The starting design was a 67-residue helical minibinder set against thioredoxin from Haloferacales. All the structures and binding outcomes here came from computation, and none from experiment.

Target sequence: MTVRLKDFYADWCGPCKTQDPILEELEEDYPEVSFEKVNVDEEQDVANQYQVRSLPTLVVENDDGVVDRFVGVTQREDIEDALAQAGA

Starting design: SSEKAEIFEEFAKKYPDDKEALLELARELGLSEFTANLFESQYEENFGMTSEEFFDFLESFARRVFN

A model of the two together, with the target as the first chain:
């Protein structure tokens, strides 16, 4: 089961910068999870596919599809719960 | 372009509180509907920041999206 976290962001998004260190710490603790950054200005088609309407948006998914979705700065504990649900 | 970014920034300095005018200008400068919707969402979330922080948001947006 491949677990992925997509971090939808933009360079002009202040709250996205608050989210970054939280994700960096999680990445160190979850080497089995693929952390993907998606710049919405460069990959608008992907952001549209995931119906991203606000930033930051985090999507946790696995081989079966989307497991959970978070809008706004999201704390470590909530992300960890979603990663566990996805199989991490 | 830098010219589009400057146009937006100058307008935003004069009318930072006029969300609809800022969005109309952004669309005239070529901003996609997708990015315009994201800007609107971020504008509303940043409303209530200090004036300096709010201006920094508007300036950063202009400089990053109008090339």

The binder met the target with its third and fourth helices. On helix 3, L38 lay among the target's W12, V40, R53, S54 and L55, and F34 rested against target V40, Q44, A47 and N48. Binder T35 hydrogen-bonded to target Q44, S41 and E45 to target S54, and Q42 to the backbone of target L55. The target's W12 was surrounded by binder Q42 and, from helix 4, F57, S60, F61, R64 and V65. R64 also formed a salt bridge with target D11.

## Trial 1: positions 34 and 45

F34→L/E45→Q brought a large predicted gain in affinity and became the running best. Leucine kept the contacts with target Q44 and A47 while giving up V40 and N48, and glutamine preserved the hydrogen bond to target S54. A smaller side chain may fit the target's helix more comfortably, or a neutral amide may suit this acidic protein better than a carboxylate. The trial could not separate the two.

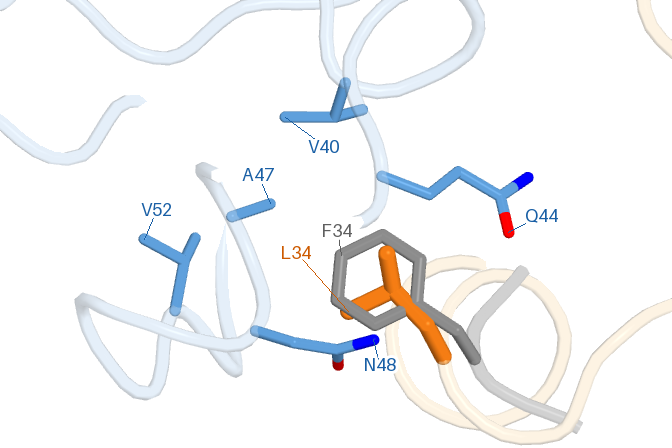
F34→L beside target V40, Q44, A47 and N48, with the old side chain in gray, the new one in orange and target residues in blue. Only one of the repeated predictions is pictured each time, with dashes for its possible hydrogen bonds; the text follows the consensus of the predictions, so the two can differ.

## Trial 2: positions 35 and 37

With T35→L/N37→W, predicted affinity fell sharply, and the pair was dropped. T35 had hydrogen-bonded to target Q44, while N37 only grazed target R53. Leucine cannot make that bond, and tryptophan adds considerable bulk at the rim. Either could have mattered, but the variant had no reliable placement to inspect.

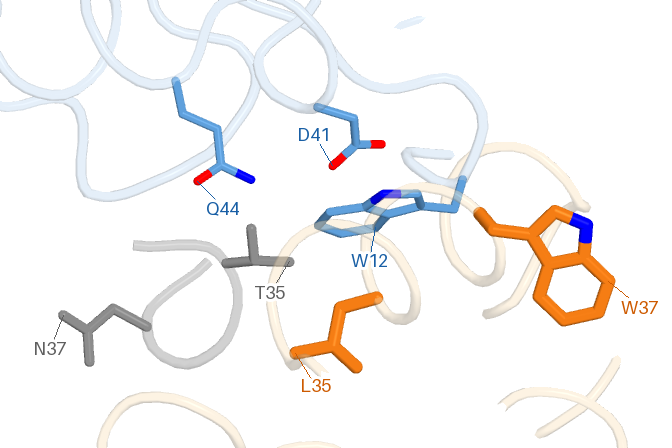
T35→L/N37→W laid onto the earlier pose, with target W12, D41 and Q44.

## Trial 3: position 49

M49→K was predicted to impair binding and was not kept. Neither side chain at this binder loop position made lasting contact with the target, so the interface does not explain the loss.

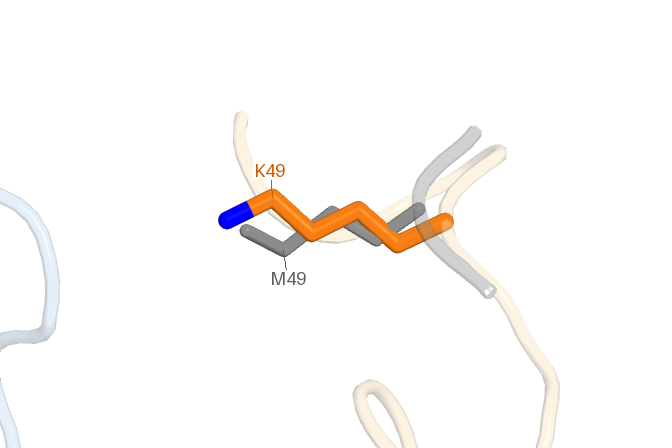
M49→K, with no target residue near enough to draw.

## Trial 4: positions 61 and 64

F61→L/R64→L produced a large predicted loss, leaving the running best unchanged. Both original residues had lain against target W12, and R64 also paired with the acidic target residues D11 and E42. The mutations removed an aromatic ring and a positive charge together, and the binder's position became uncertain.

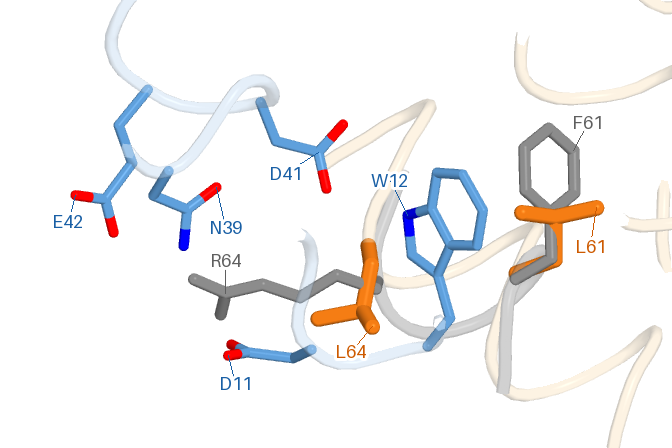
F61→L/R64→L near target D11, W12, D41 and E42.

## Trial 5: positions 42 and 60

Predicted affinity fell steeply for Q42→W/S60→Y, which was set aside. In the running best, Q42 touched target W12 and C13, and S60 touched W12. No dependable complex emerged, perhaps because the space around the target's tryptophan could not take two more large rings.

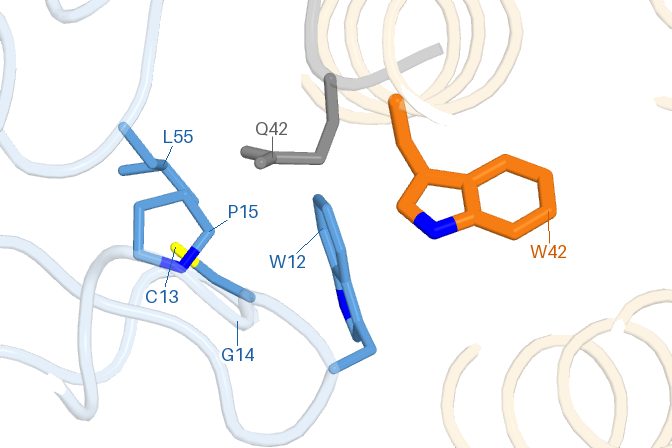
Q42→W beside target W12, C13, G14, P15 and L55.

## Trial 6: positions 46 and 64

N46→T/R64→S was predicted to improve binding and became the running best. Position 46 had no persistent target contact before or after. Serine at 64 gave up the salt bridges and only brushed target D11, W12 and D41, while binder V65 lost its packing against W12.

These contacts do not explain the gain, and neither mutation was tested alone. Still, the arginine was evidently dispensable here, possibly because exposed salt bridges compete with water. That makes F61→L the likelier culprit in trial 4, although leucine at 64 might have carried its own cost.

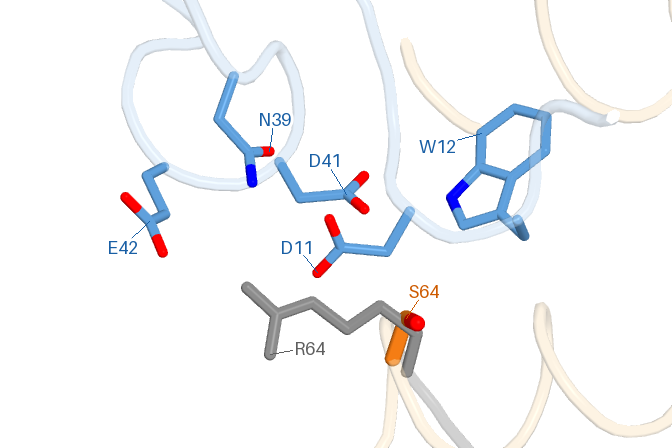
R64→S near target D11, W12, D41 and E42.

## Trial 7: position 45

Predicted affinity rose with Q45→I, which was carried forward. The glutamine's hydrogen bond to target S54 gave way to light contact between isoleucine and target P15 and S54. Binder S41, meanwhile, gained packing against S54. A nonpolar side chain may suit the proline's edge and let the helix settle against the target loop, with S41 still supplying a hydrogen bond.

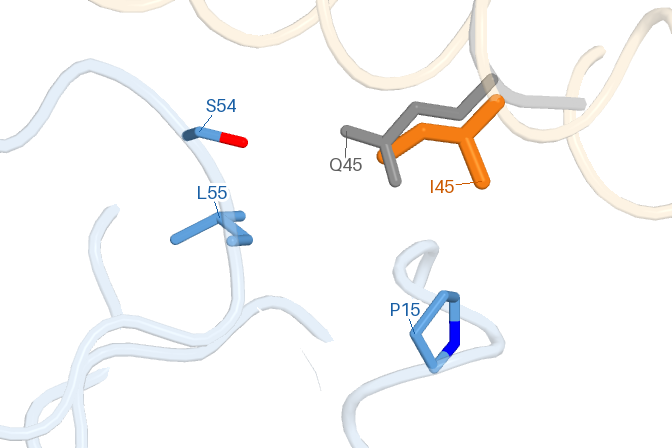
Q45→I beside target P15, S54 and L55.

## Trial 8: positions 39 and 65

F39→Y/V65→T was predicted to impair binding severely and was discarded. Both original residues lay at the fringe of target W12, with V65 also skimming target D41. Each mutation put a hydroxyl into a hydrophobic side chain, which may have disturbed the binder's own packing. The complex could no longer be placed with confidence.

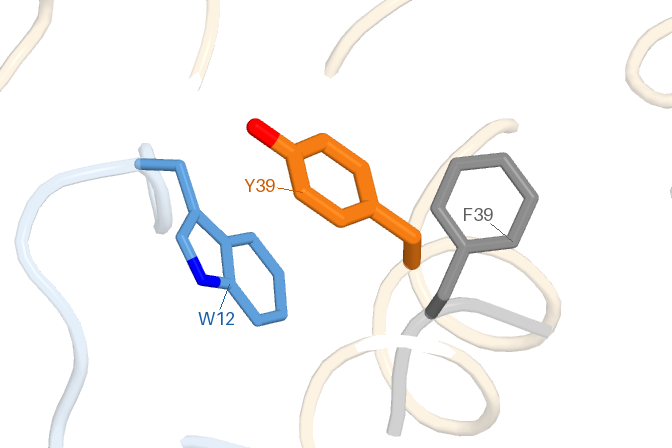
F39→Y next to target W12.

## Trial 9: position 51

S51→I alone caused a large predicted loss and was not retained. This helix 4 serine had no regular contact with the target, yet the variant lacked a well-defined pose. The contacts offer no explanation, though an effect on the binder's fold is possible.

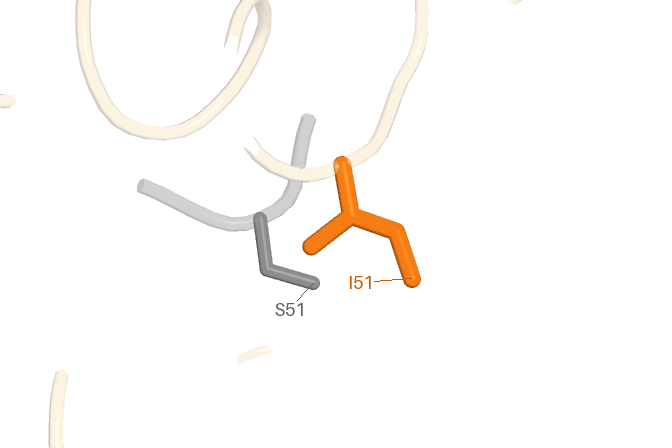
S51→I, with no target residue within drawing range.

## Trial 10: positions 35 and 39

For T35→L/F39→L, predicted affinity fell a long way, and the running best stood. The pair removed the hydroxyl that bonded to target Q44 and the ring that sat at the edge of target W12. As in trial 2, a variant with L35 had no trustworthy pose. That hints at a role for the threonine, but F39 had also changed in the unsettled variant of trial 8.

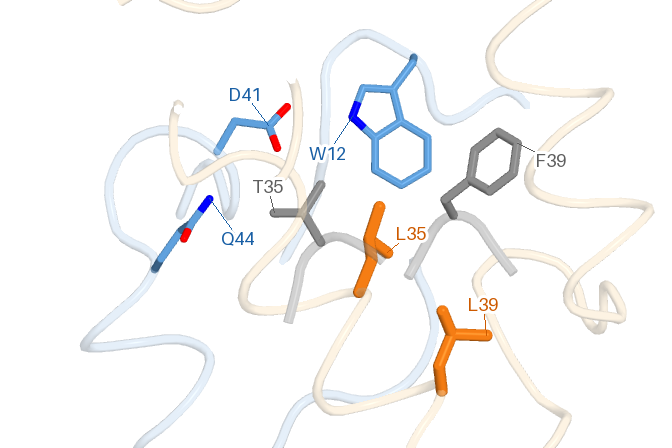
T35→L/F39→L with target W12, D41 and Q44.

## Trial 11: positions 38 and 41

A large predicted loss followed L38→E/S41→D, and both were dropped. L38 had nestled among target W12, V40 and the stretch from V52 to L55, while S41 packed against target S54 and hydrogen-bonded to it. Burying carboxylates there would probably cost much of their hydration without adequate compensation, and no clear binding mode remained.

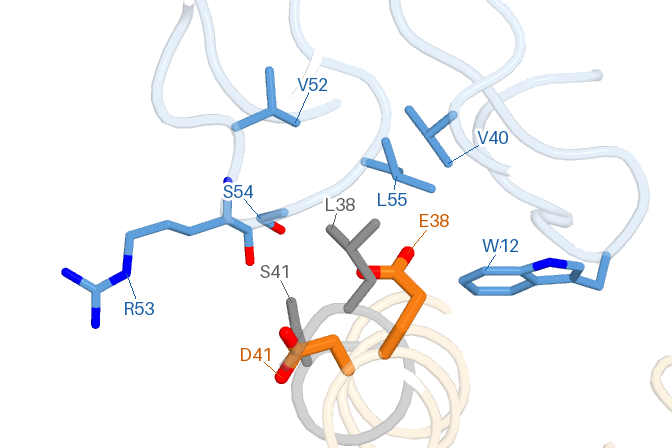
L38→E/S41→D overlaid on the earlier pose, with target W12, V40 and V52 to L55.

## Trial 12: positions 38 and 57

L38→F/F57→L was predicted to impair binding greatly and went no further. The swap kept both positions hydrophobic, but put a ring into the leucine's pocket and took one away from beside target W12. The pose became unreliable, suggesting that shape matters as well as hydrophobicity at one or both sites.

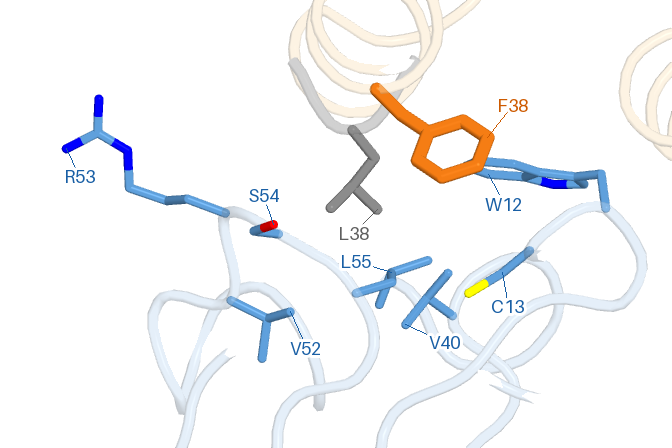
L38→F superimposed on the earlier pose, among target W12, C13, V40 and V52 to L55.

## Trial 13: positions 37 and 61

Predicted affinity dropped heavily with N37→H/F61→Y, so the pair was left behind. N37 had made only glancing contact with target R53, whereas F61 packed against target W12. Tyrosine keeps the ring, but its hydroxyl needs room and a polar partner. That may be why no stable placement was found, although the histidine could also be responsible.

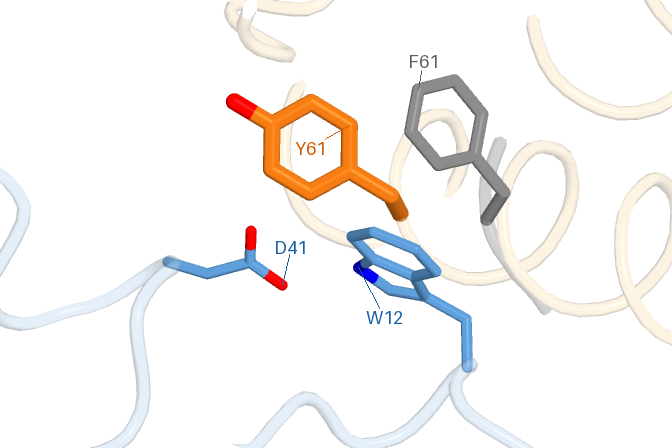
F61→Y laid onto the earlier pose, near target W12 and D41.

## Trial 14: positions 38 and 57

L38→A/F57→H gave a large predicted loss and was not adopted. Alanine would leave much of the pocket between target W12, V40 and L55 empty, while histidine offers W12 a smaller, more polar neighbor than phenylalanine. Both plausibly weakened hydrophobic packing, and the modelled pose was doubtful.

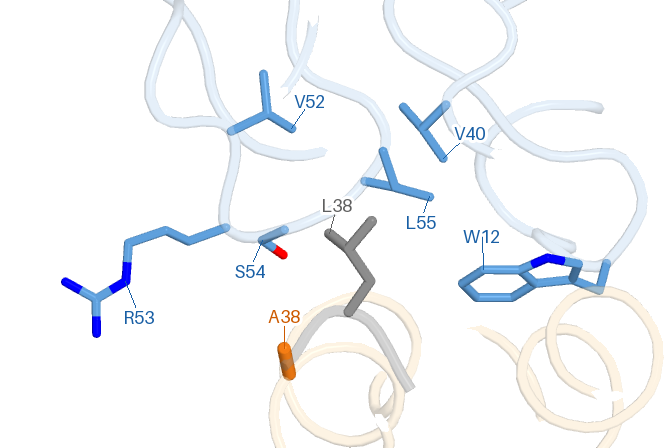
L38→A overlaid on the earlier pose, with target W12, V40 and V52 to L55.

## Trial 15: position 38

With L38→N, predicted affinity fell sharply, and leucine stayed. Asparagine is roughly similar in shape but brings a polar amide into the pocket lined by target W12, V40 and L55. This mutation by itself was enough to unsettle the complex. Alongside the paired trials with glutamate, phenylalanine and alanine, it suggests the pocket prefers a nonpolar side chain of leucine's size.

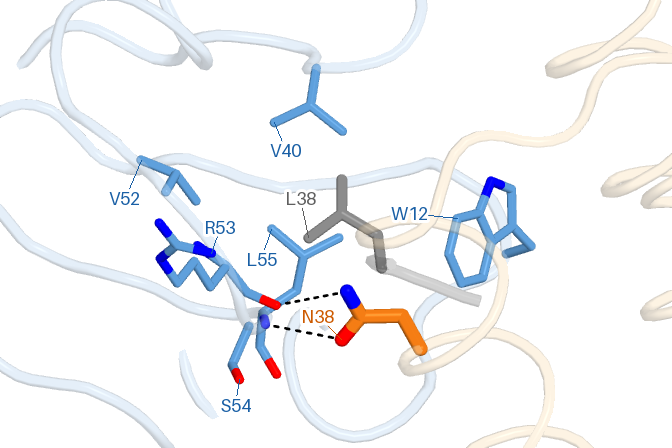
L38→N among target W12, V40 and V52 to L55.

## Trial 16: positions 42 and 64

Q42→Y/S64→N led to a large predicted loss and was not carried forward. Q42 had rested against target W12, and S64 lightly touched target D11, W12 and D41. As in trial 5, a variant with an aromatic residue at 42 could not be placed reliably. Crowding is a reasonable guess, though both trials included a second mutation.

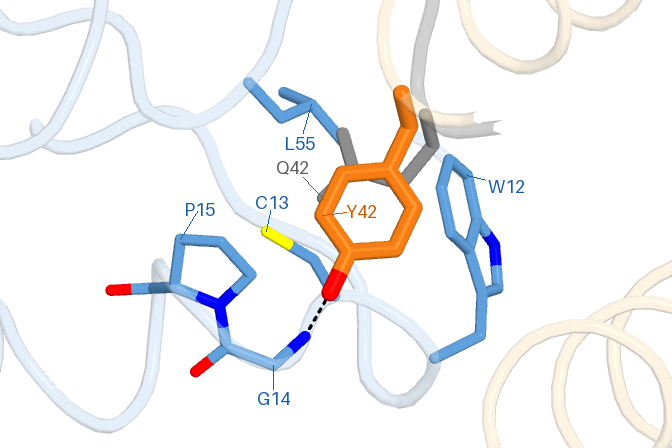
Q42→Y beside target W12, C13, G14, P15 and L55.

## Trial 17: position 36

A36→L was predicted to improve binding and became the running best. Neither residue made sustained contact with the target, so the interface does not account for the gain. Leucine may help support helix 3 within the binder.

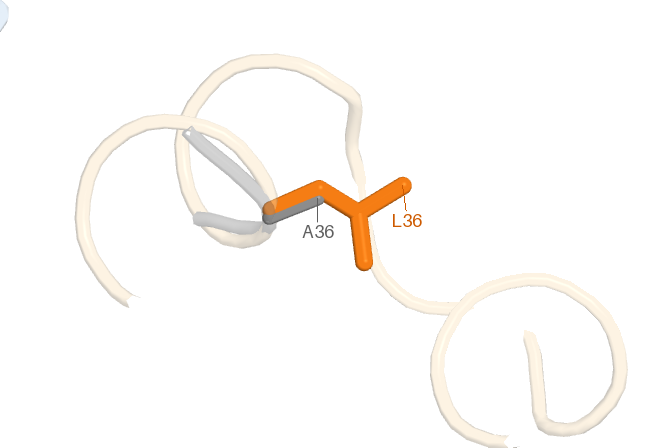
A36→L, with no target residue close enough to show.

## What the target wants

The best design overall carried F34→L, A36→L, E45→I, N46→T and R64→S. Its predicted affinity was far above that of the start, and its interface was modelled with confidence.

Final design: SSEKAEIFEEFAKKYPDDKEALLELARELGLSELTLNLFESQYEITFGMTSEEFFDFLESFARSVFN

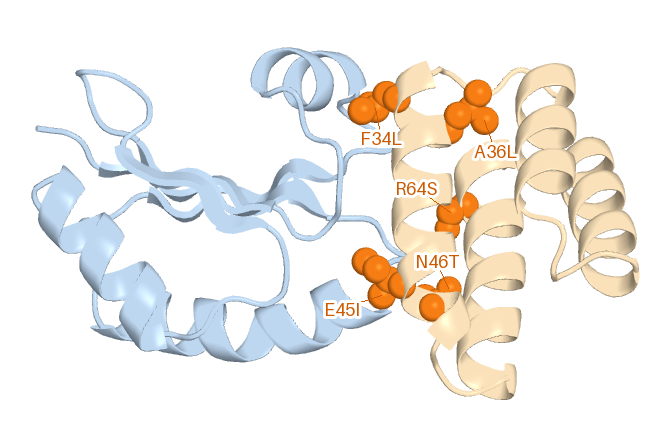
The final complex, with the target in pale blue, the binder in pale orange and side chains that differ from the start as orange spheres.

The predictions favor leucine at binder position 38, filling the pocket formed by target W12, V40 and V52 to L55. Around target W12, they favor keeping binder F57 and F61 together with the slimmer Q42 and S60, although these were only ever changed alongside another residue.

Along the target's helix, the preferred design used L34 against Q44, A47 and N48, with the small hydroxyl-bearing S32 and T35 hydrogen-bonding to Q44. At target S54, binder S41 supplied the hydrogen bond, and isoleucine did better than glutamine at neighboring binder position 45. Salt bridges from binder position 64 were not required.

The clearest thing to avoid is a polar side chain at binder position 38. Paired mutations also argue against resizing that residue, adding aromatic bulk at 42, or replacing T35, F39, F57 or F61. Away from the interface, the predictions favor keeping binder M49 and S51 and placing leucine at 36, for reasons the target contacts do not reveal.